Student: The target is ADP-ribosyl-(Dinitrogen reductase) hydrolase from Pseudomonadota.

Target sequence: MALVISTKIMAKLKDKHCVTKTEVLQCFSNINGEFLIDSREEHQTDPPSQWFIAETDQGRKLKVVFVFKDGDFFLKTAYPANSTEISIYKNKAQ

Starting nanobody binder, numbered sequentially: EVQLVESGGGVVQPGGSLRLSCAASGFTLISYNVYWYRQAAGIERELIASIVRGGLPIYVDSVKGRFTISRDNSENTMYLQMNSLRAEDTGLYYCAAHDYNARTGEPNTYWGQGTLVTVSS

Tutor: The structures and binding outcomes are all computed predictions, untested by experiment.

Student: The first trial is Asp99Val in the binder's CDR3, where the aspartate has no stable contact with the target. Is that an upgrade or a downgrade?

Tutor: A large predicted downgrade. The variant cannot be placed reliably on the target. Contacts don't explain this, though the aspartate may support the loop's shape. The starting design remains our template, the best so far.

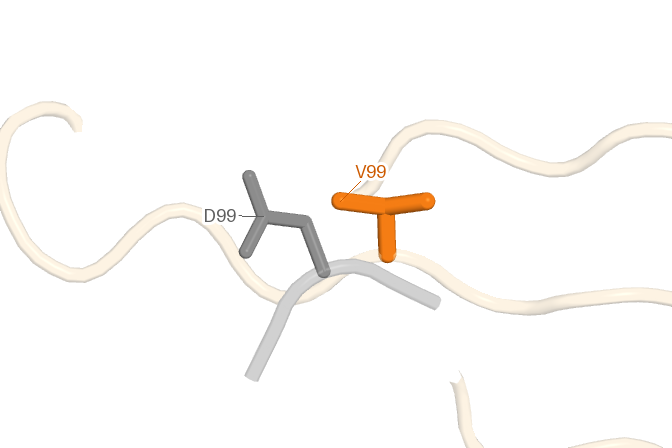
Asp99Val, with the old side chain gray and the new one orange; target residues, blue in close-ups, are too distant to appear here. Throughout, dashed lines are the polar contacts of just the one model drawn; the text follows the consensus of the predictions, so the two can differ.

Student: Ile58Thr changes a CDR2 residue that rests against the target's Leu25 and Phe28. Does the variant gain or lose affinity?

Tutor: It is predicted to lose a great deal, and no convincing binding arrangement emerges. Threonine is smaller and more polar, so it probably covers that hydrophobic helix face poorly.

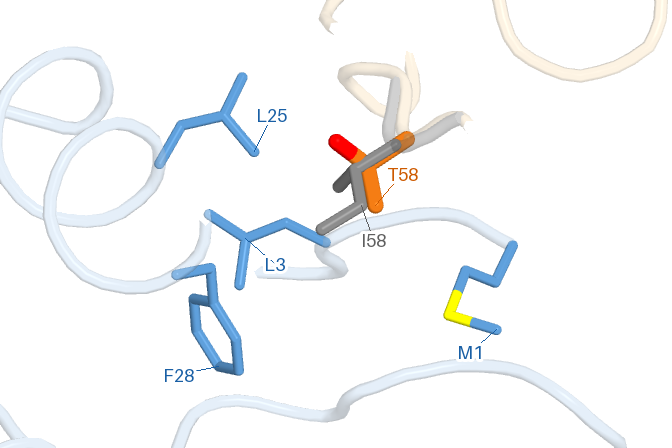
Ile58Thr laid onto the template's pose, beside target Met1, Leu3, Leu25 and Phe28.

Student: In CDR1, Asn33 lies against target Ser29 and hydrogen bonds to its backbone and to Asn30. Does Asn33Arg help or harm binding?

Tutor: It harms predicted binding. Arginine keeps both hydrogen bonds and also leans on Asn30, so the contacts show no obvious fault. Confining such a long, flexible side chain may be costly.

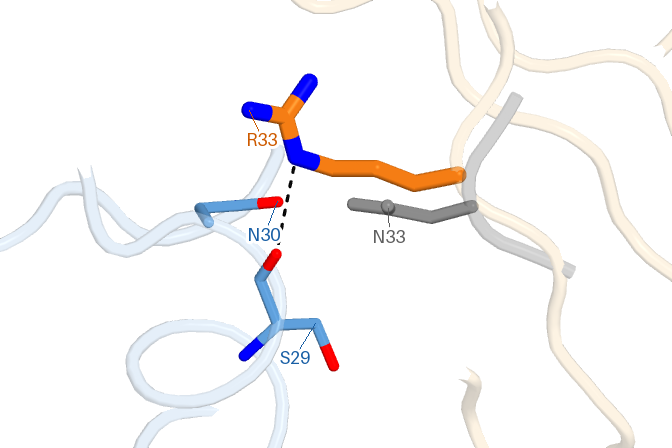
Asn33Arg with target Ser29 and Asn30.

Student: Asn108 in CDR3 makes no lasting contact with the target. Is the binder worse than the template after Asn108Thr?

Tutor: No, it is predicted to bind better, and Thr108 joins the template. Threonine makes no lasting contact either, so the benefit may be indirect, perhaps through its branched side chain restricting the loop.

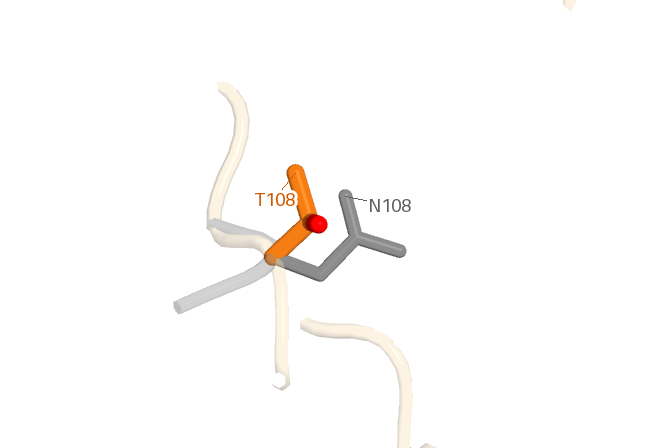
Asn108Thr, with no target residue near enough to draw.

Student: Val52 in CDR2 sits against target Ser29. Is Val52Ser an improvement over the template?

Tutor: Yes, a predicted improvement, and it is carried forward. Ser52 touches the same residue. A smaller, polar side chain plausibly fits beside the target's serine more comfortably than a branched hydrophobic one.

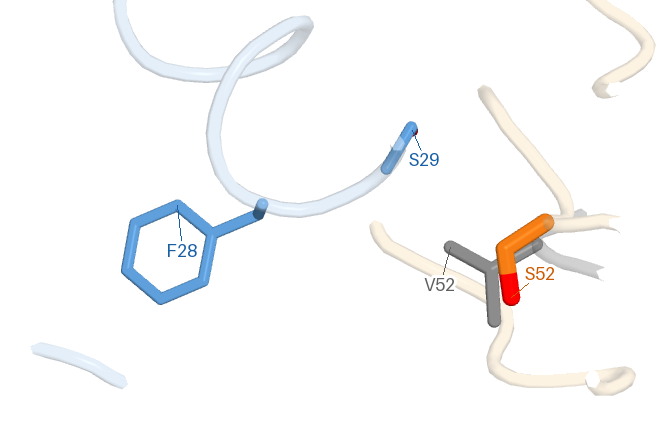
Val52Ser with target Phe28 and Ser29.

Student: Tyr35 in CDR1 both touches and hydrogen bonds to target Asp57. Is Tyr35Phe an upgrade or a downgrade?

Tutor: A large downgrade in the prediction. The ring still meets Asp57 and now touches target Gln26 and Ser29, but the hydrogen bond is gone, and binder Asn33 stops packing against Ser29. Only a hydroxyl is removed, which suggests that its bond to the carboxylate anchors this region.

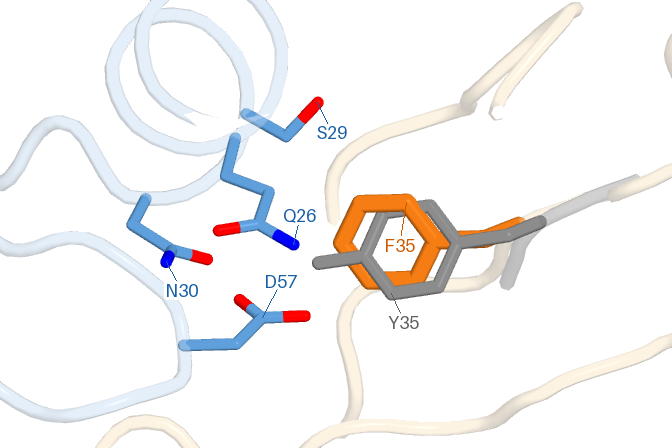
Tyr35Phe among target Gln26, Ser29, Asn30 and Asp57.

Student: In the template, CDR3's Tyr100 lies against target Asn30 and Glu55. Does Tyr100Asn gain or lose affinity?

Tutor: Neither; predicted affinity is about unchanged, and the template keeps tyrosine. The shorter asparagine reaches only Asn30, so packing against Glu55 seems to contribute little.

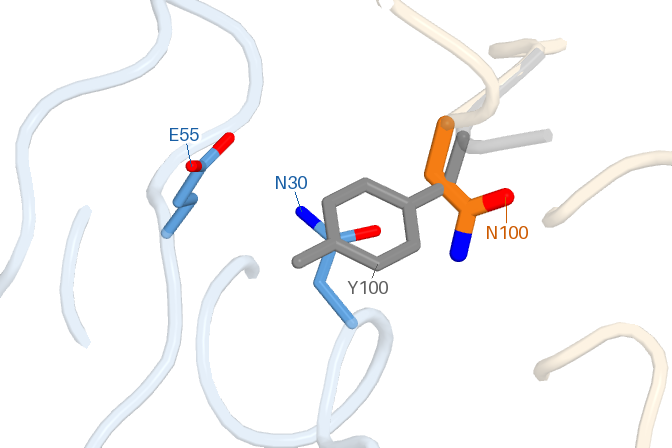
Tyr100Asn with target Asn30 and Glu55.

Student: Pro57 in CDR2 only grazes target Met1. Does Pro57Ile help or harm?

Tutor: It helps predicted binding, so Ile57 enters the template. Isoleucine also just grazes Met1, but its neighbors gain contacts: binder Leu56 with target Phe28, and binder Ile58 with target Ala2. Binder Ser50 loses its hydrogen bond to target Ser29. Removing proline's backbone constraint may let CDR2 settle onto the hydrophobic surface, outweighing that loss.

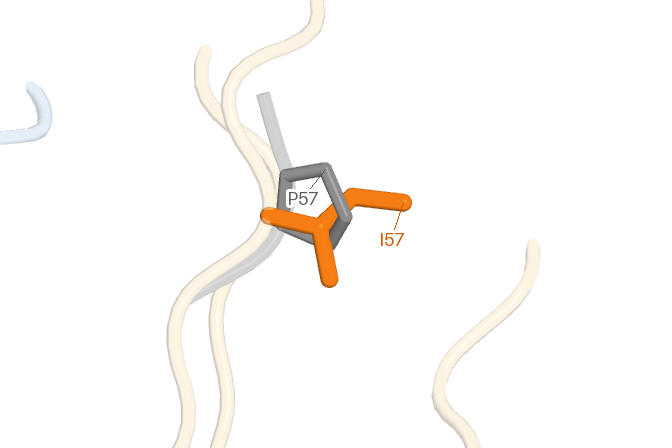
Pro57Ile, with no target residue within drawing distance.

Student: Tyr100Arg replaces the ring that touches target Asn30 and Glu55. Is this a worse binder than the template?

Tutor: No, it is expected to bind about the same, so tyrosine stays. Arginine forms a salt bridge with Glu55 and a hydrogen bond to the backbone of target Asp57. The cost of pulling those groups away from water may cancel the gain.

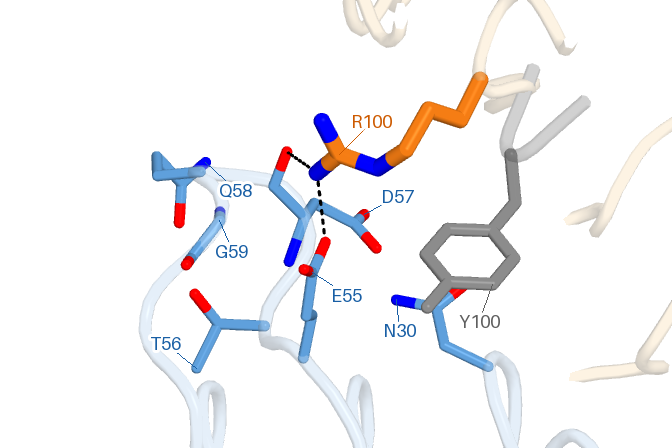
Tyr100Arg with target Asn30 and the stretch from Glu55 to Gly59.

Student: Leu56 in CDR2 now nestles against target Met1 and Phe28. Is Leu56Met an improvement?

Tutor: No, it is predicted to be on par, and leucine stays. Methionine only brushes target Met1, Phe28 and Phe35. Both side chains are hydrophobic and similar in size, which may be enough here.

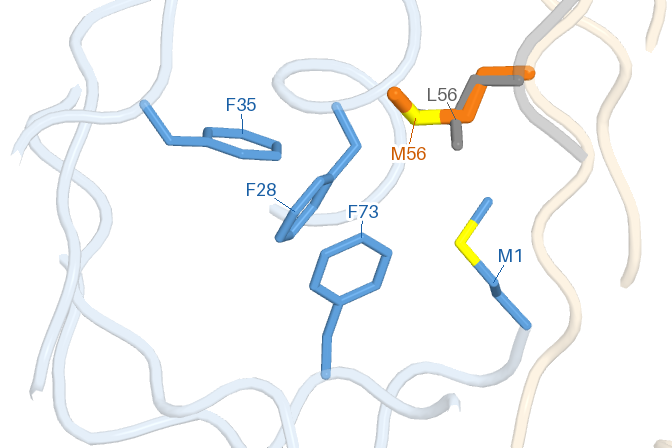
Leu56Met among target Met1, Phe28, Phe35 and Phe73.

Student: Tyr100Leu puts an aliphatic side chain where the ring meets target Asn30 and Glu55. Upgrade or downgrade?

Tutor: Neither; it is a predicted sideways move and is not kept. Leucine holds the Asn30 contact and gives up Glu55, suggesting that neither the ring nor its hydroxyl is essential.

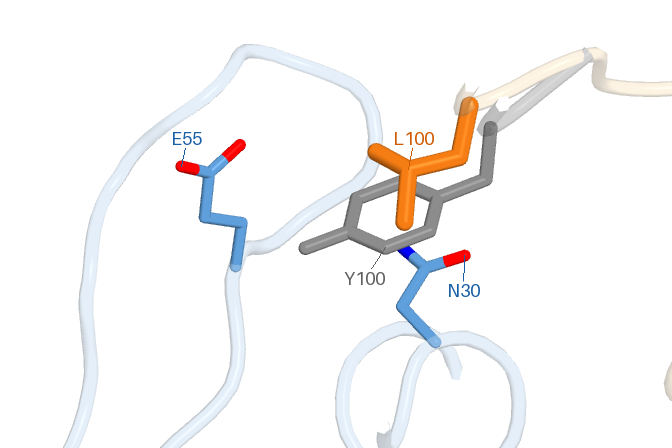
Tyr100Leu with target Asn30 and Glu55.

Student: Tyr100Asn returns, now on the template with Ile57, where tyrosine still touches target Asn30 and Glu55. Does it gain or lose affinity?

Tutor: Neither; computed affinity stays about level, and the template stands. Asparagine again touches only Asn30, so the CDR2 change apparently leaves this position just as tolerant.

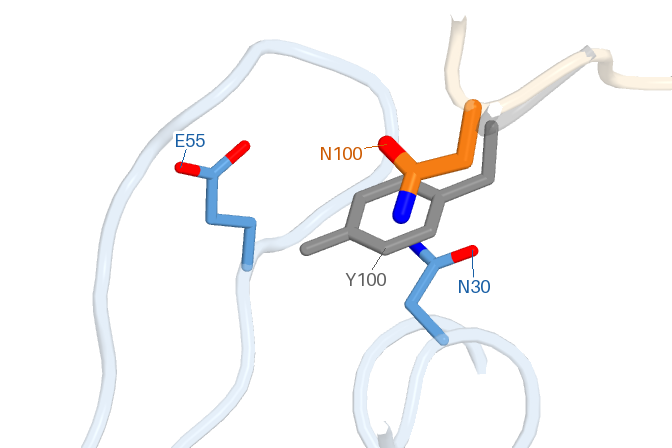
Tyr100Asn in the Ile57 template, with target Asn30 and Glu55.

Student: His98 in CDR3 rests against target Asp57. Tell me plainly whether His98Arg helps or harms.

Tutor: It harms predicted binding badly. Arginine makes a salt bridge with Asp57 and a hydrogen bond to target Asn30, but the binder shifts. Its Tyr35 trades the Asp57 hydrogen bond for bonds to Asn30 and the Ser29 backbone. Its Asn33 loses the Ser29 packing and Asn30 bond, while gaining a bond to the backbone of target Ile31. The longer side chain probably forces a less favorable arrangement, despite the new bonds.

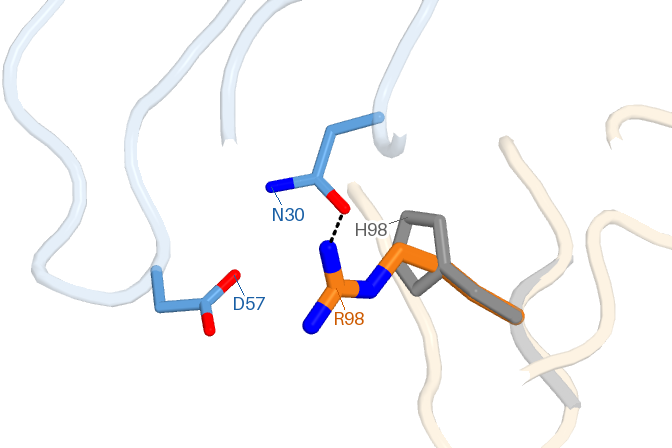
His98Arg with target Asn30 and Asp57, the template laid onto the variant's pose.

Student: Binder Ser52 sits against target Ser29. Is the binder worse after Ser52His?

Tutor: Yes, it is predicted to bind far worse. Histidine touches target Ser29 and Ile31 and hydrogen bonds to the Ile31 backbone, while binder Ser50 regains its bond to Ser29. However, binder Tyr37, Leu56 and Ile58 lose their packing against target Thr22, Phe28 and Ala2, respectively. The bulky ring likely props the surfaces apart, consistent with serine outperforming valine.

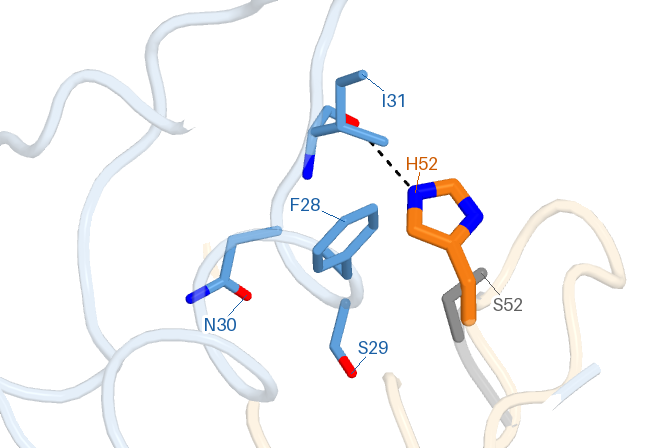
Ser52His with target Phe28, Ser29, Asn30 and Ile31.

Student: Asn33Asp changes the amide that touches target Ser29 and bonds to its backbone and to Asn30. Is it an improvement?

Tutor: No, it is a large predicted step backward. Aspartate hydrogen bonds to Ser29, but the original contacts are lost, and binder Ile58 loses touch with target Ala2. The likely causes are that aspartate lacks the amide's hydrogen bond donor and puts a negative charge near target Asp57.

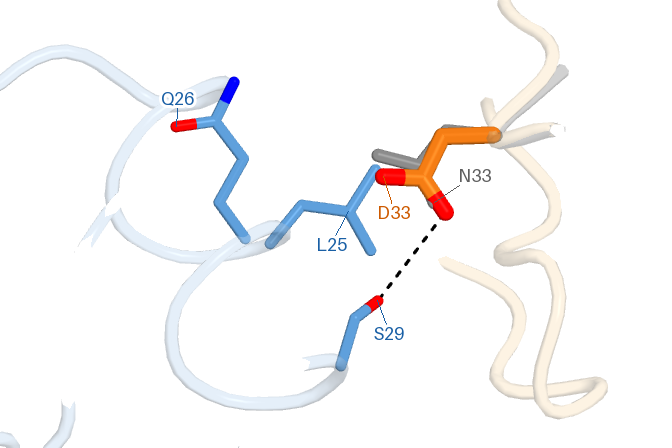
Asn33Asp with target Leu25, Gln26 and Ser29, the template laid onto the variant's pose.

Student: Tyr100Phe removes the hydroxyl from the ring lying against target Asn30 and Glu55. Is that an upgrade or a downgrade?

Tutor: Neither; the prediction is a sideways move, and tyrosine stays. Phenylalanine keeps both contacts, so this hydroxyl appears dispensable, unlike the one on binder Tyr35.

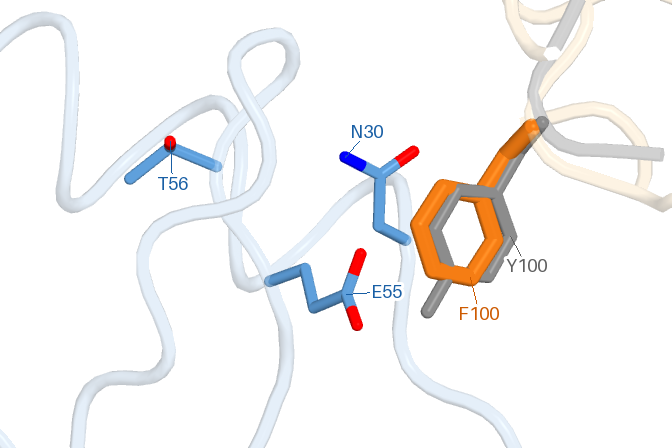
Tyr100Phe with target Asn30, Glu55 and Thr56.

Student: Which design is best overall?

Tutor: The template carrying Val52Ser, Pro57Ile and Asn108Thr. It is predicted to bind far better than the starting design, with a confidently modeled interface.

Its sequence: EVQLVESGGGVVQPGGSLRLSCAASGFTLISYNVYWYRQAAGIERELIASISRGGLIIYVDSVKGRFTISRDNSENTMYLQMNSLRAEDTGLYYCAAHDYNARTGEPTTYWGQGTLVTVSS

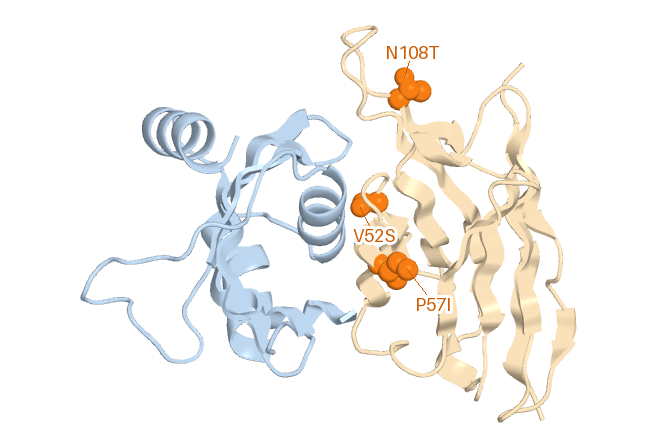
The whole final complex, with the target pale blue, the binder pale orange and the side chains that differ from the start as orange spheres.

Student: So what does this target want from a binder?

Tutor: The predictions favor a precise polar fit around the target's Ser29, Asn30 and Asp57. On the binder, that means a neutral amide at 33, the tyrosine hydroxyl at 35, histidine over arginine at 98 and a small side chain at 52.

Beside this, they favor hydrophobic cover from CDR2. Ile58 meets target Ala2, Leu25, Phe28 and Phe73, while leucine or methionine serves at 56. Isoleucine at 57 and threonine at 108 appear to help indirectly, and position 100 accepts every replacement tried without a clear gain.

Other modeled contacts come from positions that no trial varies. Binder Tyr59 pairs its backbone with target Met1 and Leu3. In the framework, Tyr37 and Leu47 meet the target helix at Thr22, Leu25 and Gln26, and Lys64 forms a salt bridge with target Asp72.

The predictions argue against either charge at binder position 33, bulk at 52, a small polar residue at 58 and valine in place of Asp99. Above all, they favor preserving the existing fit over adding a salt bridge or hydrogen bond that disturbs it.